# Designing a minibinder against a bacterial MOSC domain-containing protein

An exposed strand edge poses a double problem: a binder must meet its backbone hydrogen-bonding groups while fitting side chains against the neighbouring hydrophobic surface. This site on a bacterial MOSC domain-containing protein offered valine- and leucine-bearing strands beside a largely polar loop.

Target sequence: MGATVKHRSRVRRDPTQPNLRQVHLIHAELHDELRSRGFDVAAGDMGENVTTRGVDLLALPAGARLHVGGDAVVELTGLRNPCKQLDGLQQGLMGAVIDRDESGRLIRKAGVMAVVVASGELRAGDAIRVELPARPQRALEPV

Starting binder, 67 residues: MVRFVKNPARDTLLIVVEYEDRRGRKRFKVTLVPLIPTPENPDGRLADEDGLTEREARAYIADAERP

Predicted structure:
């Protein structure tokens, strides 16, 4: 957990602040990449609740809503920080979901976190409709 | 299948994931989280159960749907 405001416990106890880490989503294109590098991973193996395909989750802005199935809606809140427990699944897996850009900054690829806006059910093959937030849009940050 | 059961009156979200085990049997994972984090549970997990039968998962759903 890498909170950027480190000096006040009251920030963490704001009763109006929702749990921003309700749902973990990973796009299956990451699984494809990891398998091409020799890792044995499939949907759900990294602890994600939802596995998608055809949506570049990491490129969506904070606040984007995903409408899935008939009723379910989730709203993206941030990037998932990878956890050391990934190495417990397969050696090197935590390192495999982190890259560095040309400036040495971390690129986190272990999916996104979201809050549930509307209850519902989703099944394999359901379409995903992306609803973008109002401008100005902000890139996802670790949450 | 993934199912979200949000209960604001109880401050909970239940996430139910259906999968097939190695023997082809239907199994369920449930995760219960608060909608607002608490000091007692800052990681946001009130329950996290895997390998459940359908009957066990339905019991979680029924409880999560109570007003």
């Amino acid at each position: 957990m890498g909170a950027t405001v480190k000096h006040r416990s009251r920030v963490r106890r704001d009763p109006t602040q929702p749990n921003l880490r309700q749902v973990h989503l990973i796009h299956a294109e990451l699984h494809d990449e990891l398998r091409s590098r020799g890792f044995d991973v499939a949907a759900g193996d990294m602890g994600e609740n939802v596995t998608t395909r055809g949506v570049d989750l990491l490129a969506l802005p904070a606040g984007a809503r995903l409408h899935v199935g008939g009723d379910a809606v989730v709203e993206l809140t941030g990037l998932r920080n990878p956890c050391k427990q990934l190495d417990g699944l397969q050696q090197g897996l935590m390192g495999a979901v982190i890259d560095r850009d040309e400036s040495g900054r971390l690129i986190r690829k272990a999916g996104v976190m979201a809050v549930v806006v509307a209850s519902g059910e989703l099944r394999a093959g359901d379409a995903i409709r992306v609803e973008l937030p109002a401008r100005p849009q902000r890139a996802l940050e670790p949450v | 299948m993934v199912r979200f059961v949000k209960n604001p009156a109880r401050d909970t979200l239940l996430i139910v994931v259906e999968y097939e085990d190695r023997r082809g049997r239907k199994r369920f994972k449930v995760t219960l989280v608060p909608l607002i984090p608490t000091p007692e549970n800052p990681d946001g997990r009130l329950a996290d159960e895997d390998g459940l039968t359908e009957r066990e998962a339905r019991a979680y759903i029924a409880d999560a749907e109570r007003p």

All structures and binding outcomes here came from computation, and none was tested at the bench.

Initially, the binder's first strand paired with target G120 and L122 through V2 and F4, while binder L13 and I15 packed from the second strand. Binder P34, L35 and P37 met the target loop around N19. Each candidate was made from, and compared with, the best design so far, called the working design.

## M1->F/K29->Q

The candidate with M1->F/K29->Q was far inferior by the score. In the first strand, M1 had packed against target E121 and R123, whereas K29 in the third only grazed target G47. No reliable binding pose emerged, so neither change could be singled out, and both were dropped.

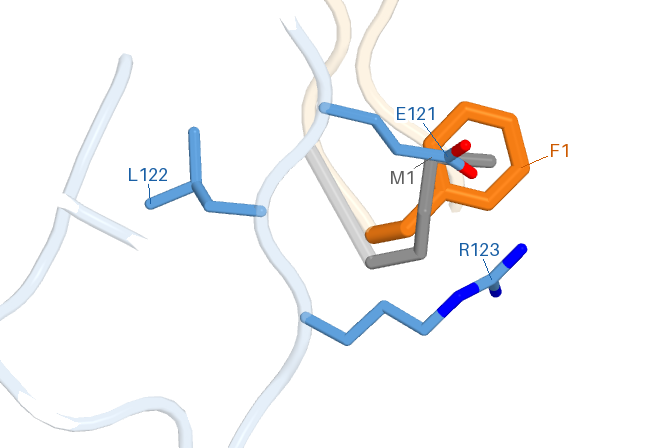
M1->F near target E121, L122 and R123, with the old side chain gray, the new one orange and target residues blue. The close-ups each come from a single predicted structure, whose polar contacts are dashed; a bond that most other predictions lack is treated as absent in the text.

## P37->K

With P37->K, the design was expected to be a stronger binder. Lysine kept this loop position's packing against target P18 and N19 and added a backbone hydrogen bond with target Q17, while binder I36 gained contact with target T16. Proline lacks an amide hydrogen, so the benefit plausibly came from freeing the backbone to donate a bond. This became the working design.

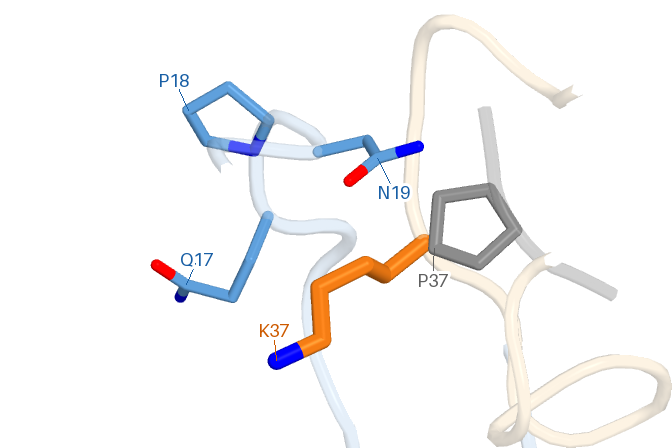
P37->K beside target Q17, P18 and N19.

## F4->W

F4->W underperformed badly in silico and was discarded. Phenylalanine had packed among target V23, A72, V74, V116 and L122. Tryptophan reached target V50 and S119 and bonded to the backbone of A118, but lost the A72 contact and the backbone bond with G120. The larger ring probably pushed the paired strands out of alignment.

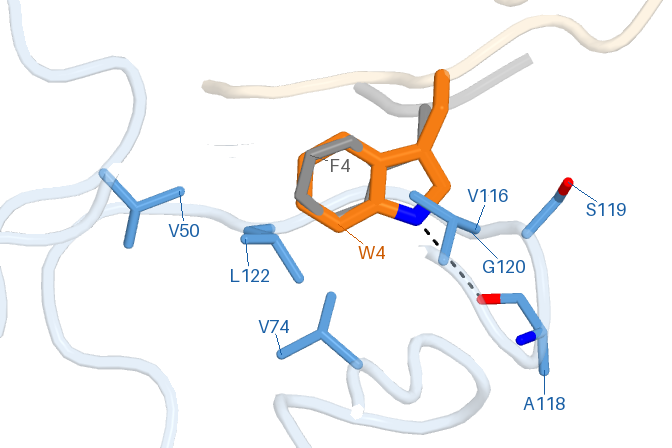
F4->W among target V50, V74, V116, A118, G120 and L122.

## T12->I

T12->I left the score essentially unchanged. Neither residue at this second-strand position made steady contact with the target, so the added hydrophobicity apparently had nothing to engage. Threonine stayed.

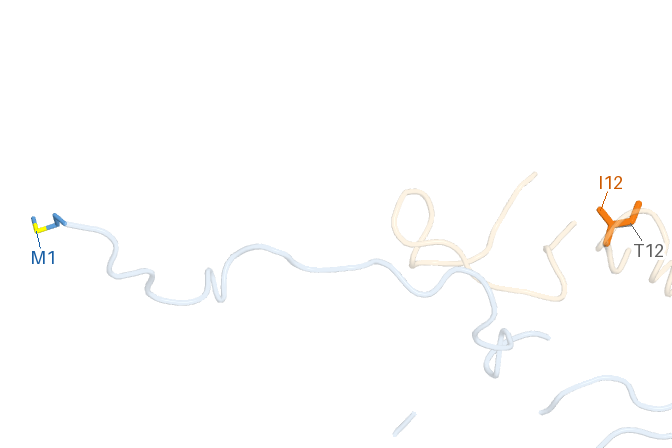
T12->I shown with the target's M1.

## M1->L

The M1->L candidate was expected to be a much weaker binder and was set aside. Leucine still packed against target E121 and R123. Binder R3 even gained a salt bridge with E121, and binder K6 packed against target V116. These contacts did not explain the decline.

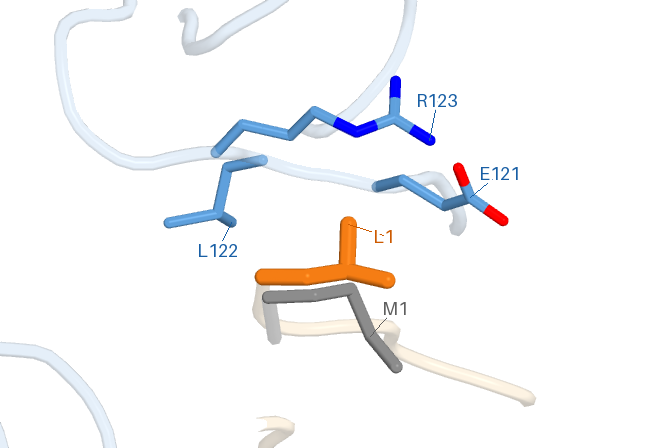
M1->L beside target E121, L122 and R123.

## F4->Y/L46->W

By the score, F4->Y/L46->W was greatly inferior, and neither change was kept. The complex could not be modelled with confidence. L46, in the fourth strand, had made no steady target contact, while F4 had occupied the hydrophobic pocket. Burying a tyrosine hydroxyl there may have been costly, although tryptophan could also have disturbed the binder.

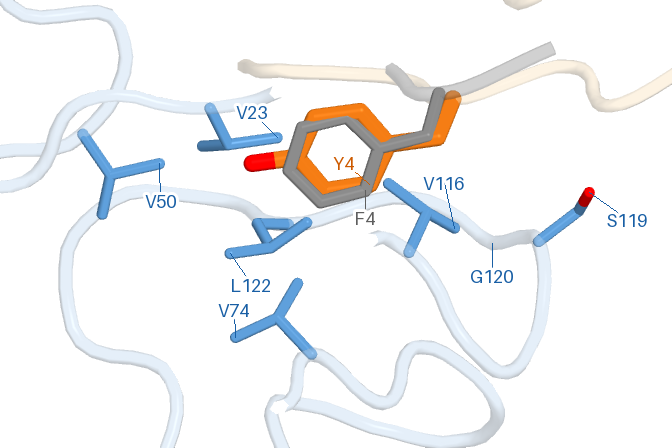
F4->Y among target V23, V50, V74, V116 and L122.

## F4->L/D11->N

F4->L/D11->N outperformed the working design in silico and replaced it. Leucine gave up packing against target V23, A72 and V74, but retained V116, L122 and the backbone bond with G120. Binder K6 gained packing against target V116, and binder V33 lost it against target Q22. Position 11, in the second strand, made no steady contact before or after. A smaller pocket residue may have let the strand settle, though removing the charge of D11 could also have contributed.

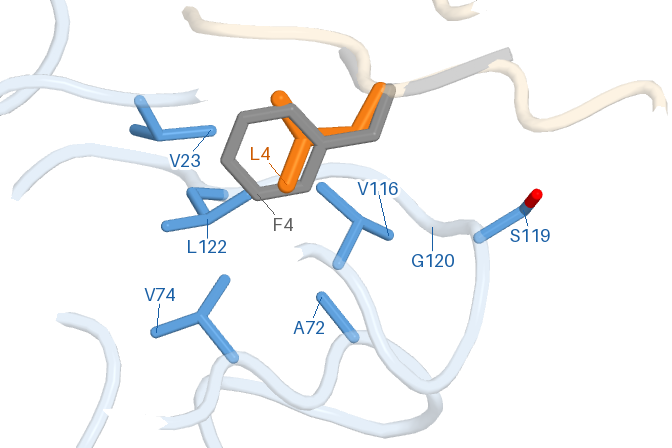
F4->L near target V23, A72, V74, V116, G120 and L122.

## L13->V/P34->L

The pair L13->V/P34->L was superior by the score and was carried forward. Valine kept the second strand's contact with target V116 but lost Q22. At position 34 in the third strand, leucine preserved the backbone bond to target N19. Elsewhere, binder V17 packed against target N49, T31 hydrogen-bonded to it, and K29 bonded to the backbone of target G47. Both new residues suit strands and may have seated the sheet better, but their effects were not separated.

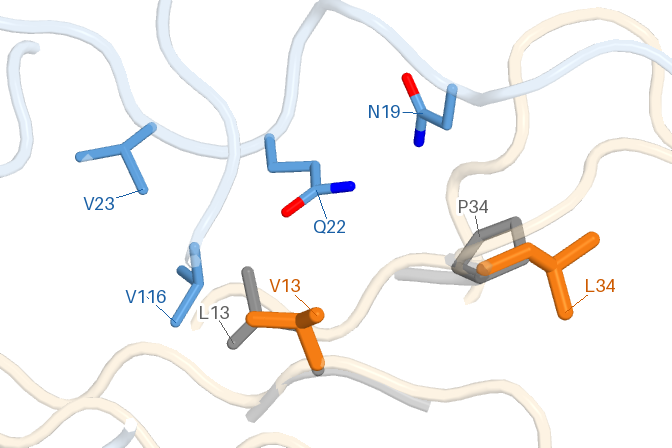
L13->V/P34->L with target N19, Q22, V23 and V116.

## R3->Y/T53->N

R3->Y/T53->N performed about as well as the working design in silico and was not adopted. In the first strand, tyrosine traded arginine's salt bridge with target E121 for packing against G120 and E121. Loop position 53 had no steady target contact in either form. The salt bridge therefore appeared replaceable.

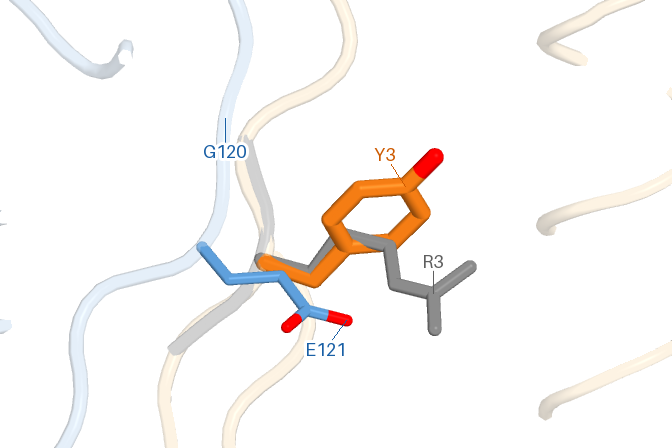
R3->Y beside target G120 and E121.

## V2->I/K37->R

Predicted binding was about the same with V2->I/K37->R, so the working design stood. Isoleucine kept the backbone bond with target L122 and packing against V50, but no longer packed against L122. Arginine preserved lysine's contacts and added side-chain bonds to the backbone of target D14 and Q17. Binder T38 also bonded to target P15, and P39 packed against target T16. The changes may have offset each other, or these extra contacts may have been worth little.

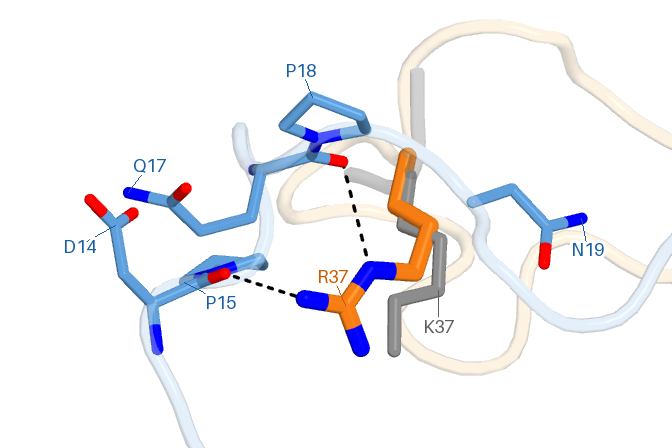
K37->R beside target D14, P15, Q17 and N19.

## T38->W

T38->W was neither superior nor inferior by the score and was left out. Threonine in the binder loop had only brushed target P15, whereas tryptophan packed against target T16. A large ring at this rim probably buried too little surface to matter.

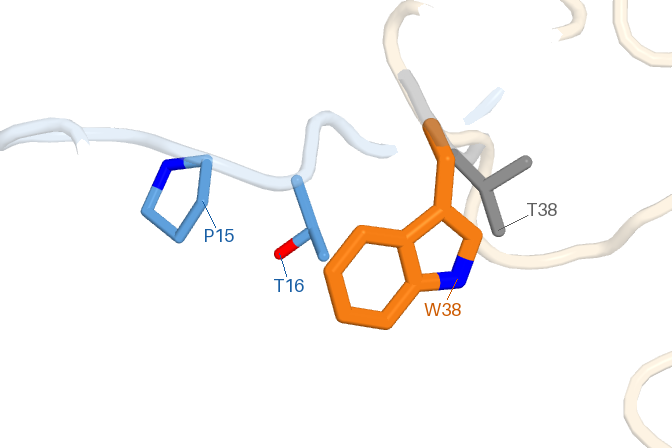
T38->W near target P15 and T16.

## K6->Y/V13->F

A much weaker binder was expected from K6->Y/V13->F, which was rejected. In the first strand, tyrosine kept packing against target V116 and the backbone bond to S119, but lost lysine's side-chain bond to the V116 backbone. Phenylalanine extended position 13's contacts from target V116 to Q22 and V23. The lost bond, crowding by two rings around V116, or both could have been responsible.

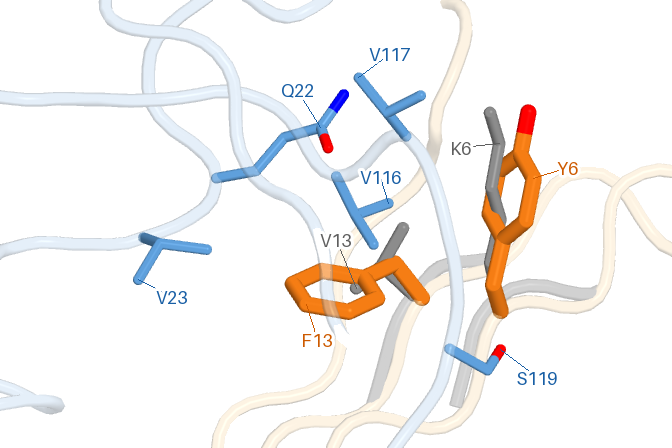
K6->Y/V13->F with target Q22, V23, V116 and S119.

## L35->Y/I36->A

L35->Y/I36->A made little difference in silico and was not retained. Tyrosine maintained the loop's backbone bond with target N19, an interaction that needs no particular side chain. Alanine replaced isoleucine's packing against target T16 and P18 with glancing contacts. Binder V13 gained target Q22, and the K6 bond moved from target V116 to V117. The loop seemed tolerant of altered side-chain size here.

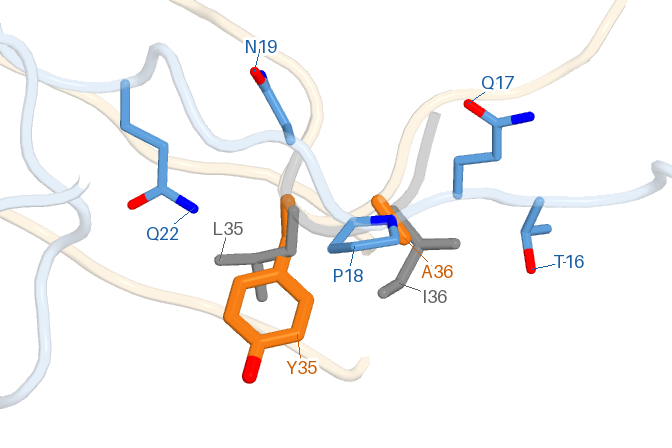
L35->Y/I36->A beside target T16, Q17, P18 and N19.

## R3->Y/E65->R

The score for R3->Y/E65->R was comparable to that of the working design, which was kept. Tyrosine again packed against target E121 without the salt bridge. Position 65 in the binder helix, previously without steady contact, only grazed E121 as arginine. Positive charge nearby thus did not restore the ion pair.

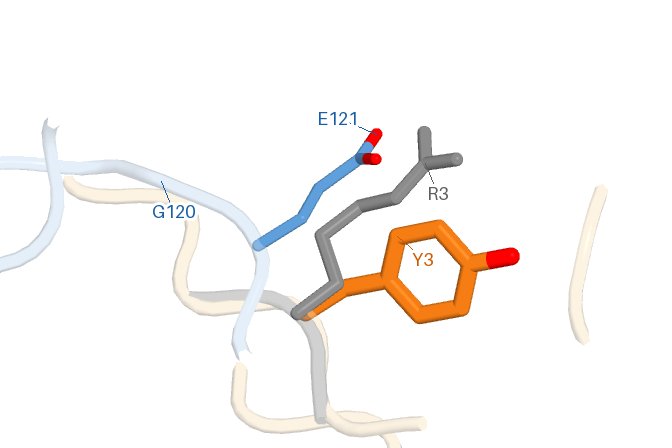
R3->Y shown with target G120 and E121.

## V2->M

V2->M underperformed in silico and was dropped. Methionine preserved packing against target V50 and L122 and the backbone bond with L122, while binder R45 gained a bond to the backbone of target R21. The contacts offered no explanation, though beta-branched valine may hold an extended strand better than flexible methionine.

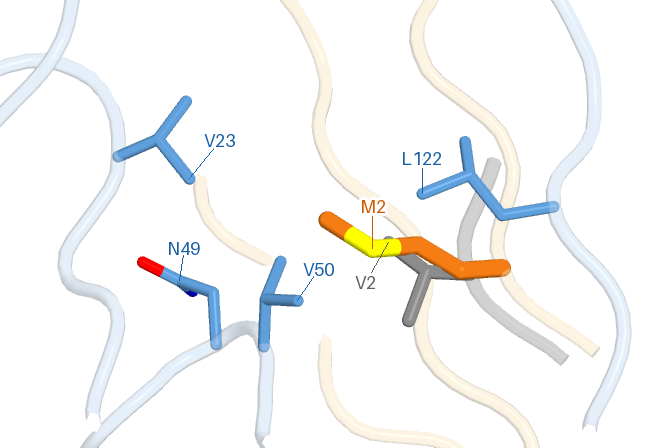
V2->M among target V23, N49, V50 and L122.

## R3->Q/I36->D

With R3->Q/I36->D, binding was expected to be much the same, and the working design remained. Glutamine lost the salt bridge and only skimmed target G120 and E121. Aspartate gave up firm packing against target T16 and P18, and binder P39 lost contact with target P15. These interactions seemed to contribute little.

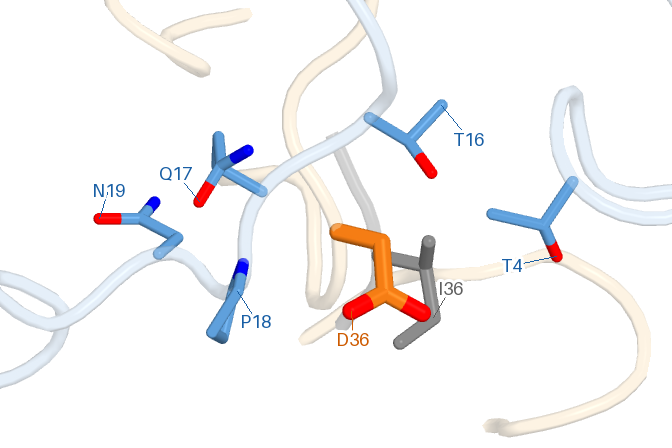
I36->D near target T16, Q17, P18 and N19.

## M1->L

Applied to the current working design, M1->L was inferior by the score and was not kept. Leucine again packed against target E121 and R123, and only the distant contact between binder P39 and target P15 disappeared. Methionine's longer, flexible chain may fit better along these charged side chains, but the contacts did not establish this.

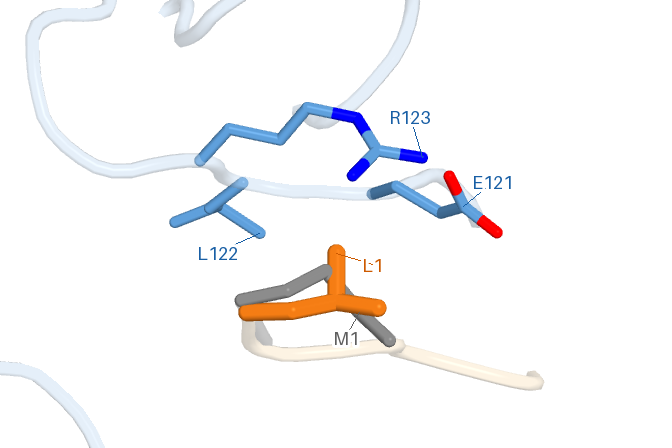
M1->L against target E121, L122 and R123.

## The resulting design

The best design carried F4->L/D11->N/L13->V/P34->L/P37->K. It was far superior to the start by the score, and its interface was predicted with confidence.

Final sequence: MVRLVKNPARNTVLIVVEYEDRRGRKRFKVTLVLLIKTPENPDGRLADEDGLTEREARAYIADAERP

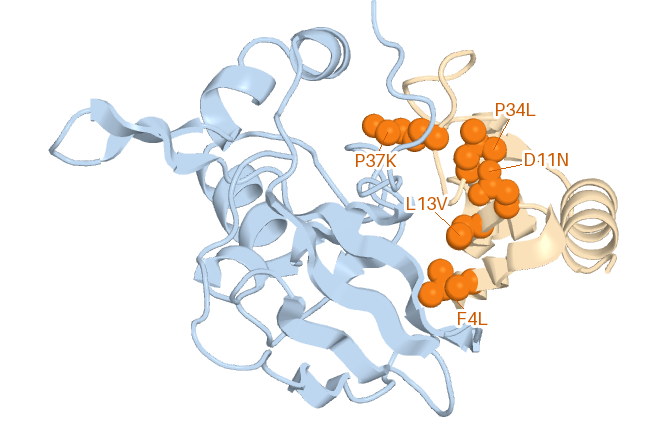
The whole final complex, with the target pale blue, the binder pale orange and side chains differing from the start as orange spheres.

## What this target asks of a binder

The predictions favored a first strand paired with target G120 and L122, bearing methionine at binder position 1, valine at 2 and a moderate hydrophobic residue at 4. The best design combined L4 with compact V13 and with K6, which bonded to the target backbone at V116. Binder I15, V17 and T31 met target N49, and K29 bonded to target G47.

Along the target loop, the predictions favored backbone bonds from binder positions 34, 35 and 37 to N19 and Q17, with lysine preferred to proline at 37. Positions 3, 12, 35, 36 and 38 tolerated the side chains tried.

They disfavored leucine at 1, methionine at 2, tryptophan at 4 and paired aromatics at 6 and 13. Phenylalanine at 1 and tyrosine at 4 were also suspect, though tested only alongside other changes. Extra contacts alone did not reliably improve predicted binding, especially where bulkier residues displaced a bond to the target backbone.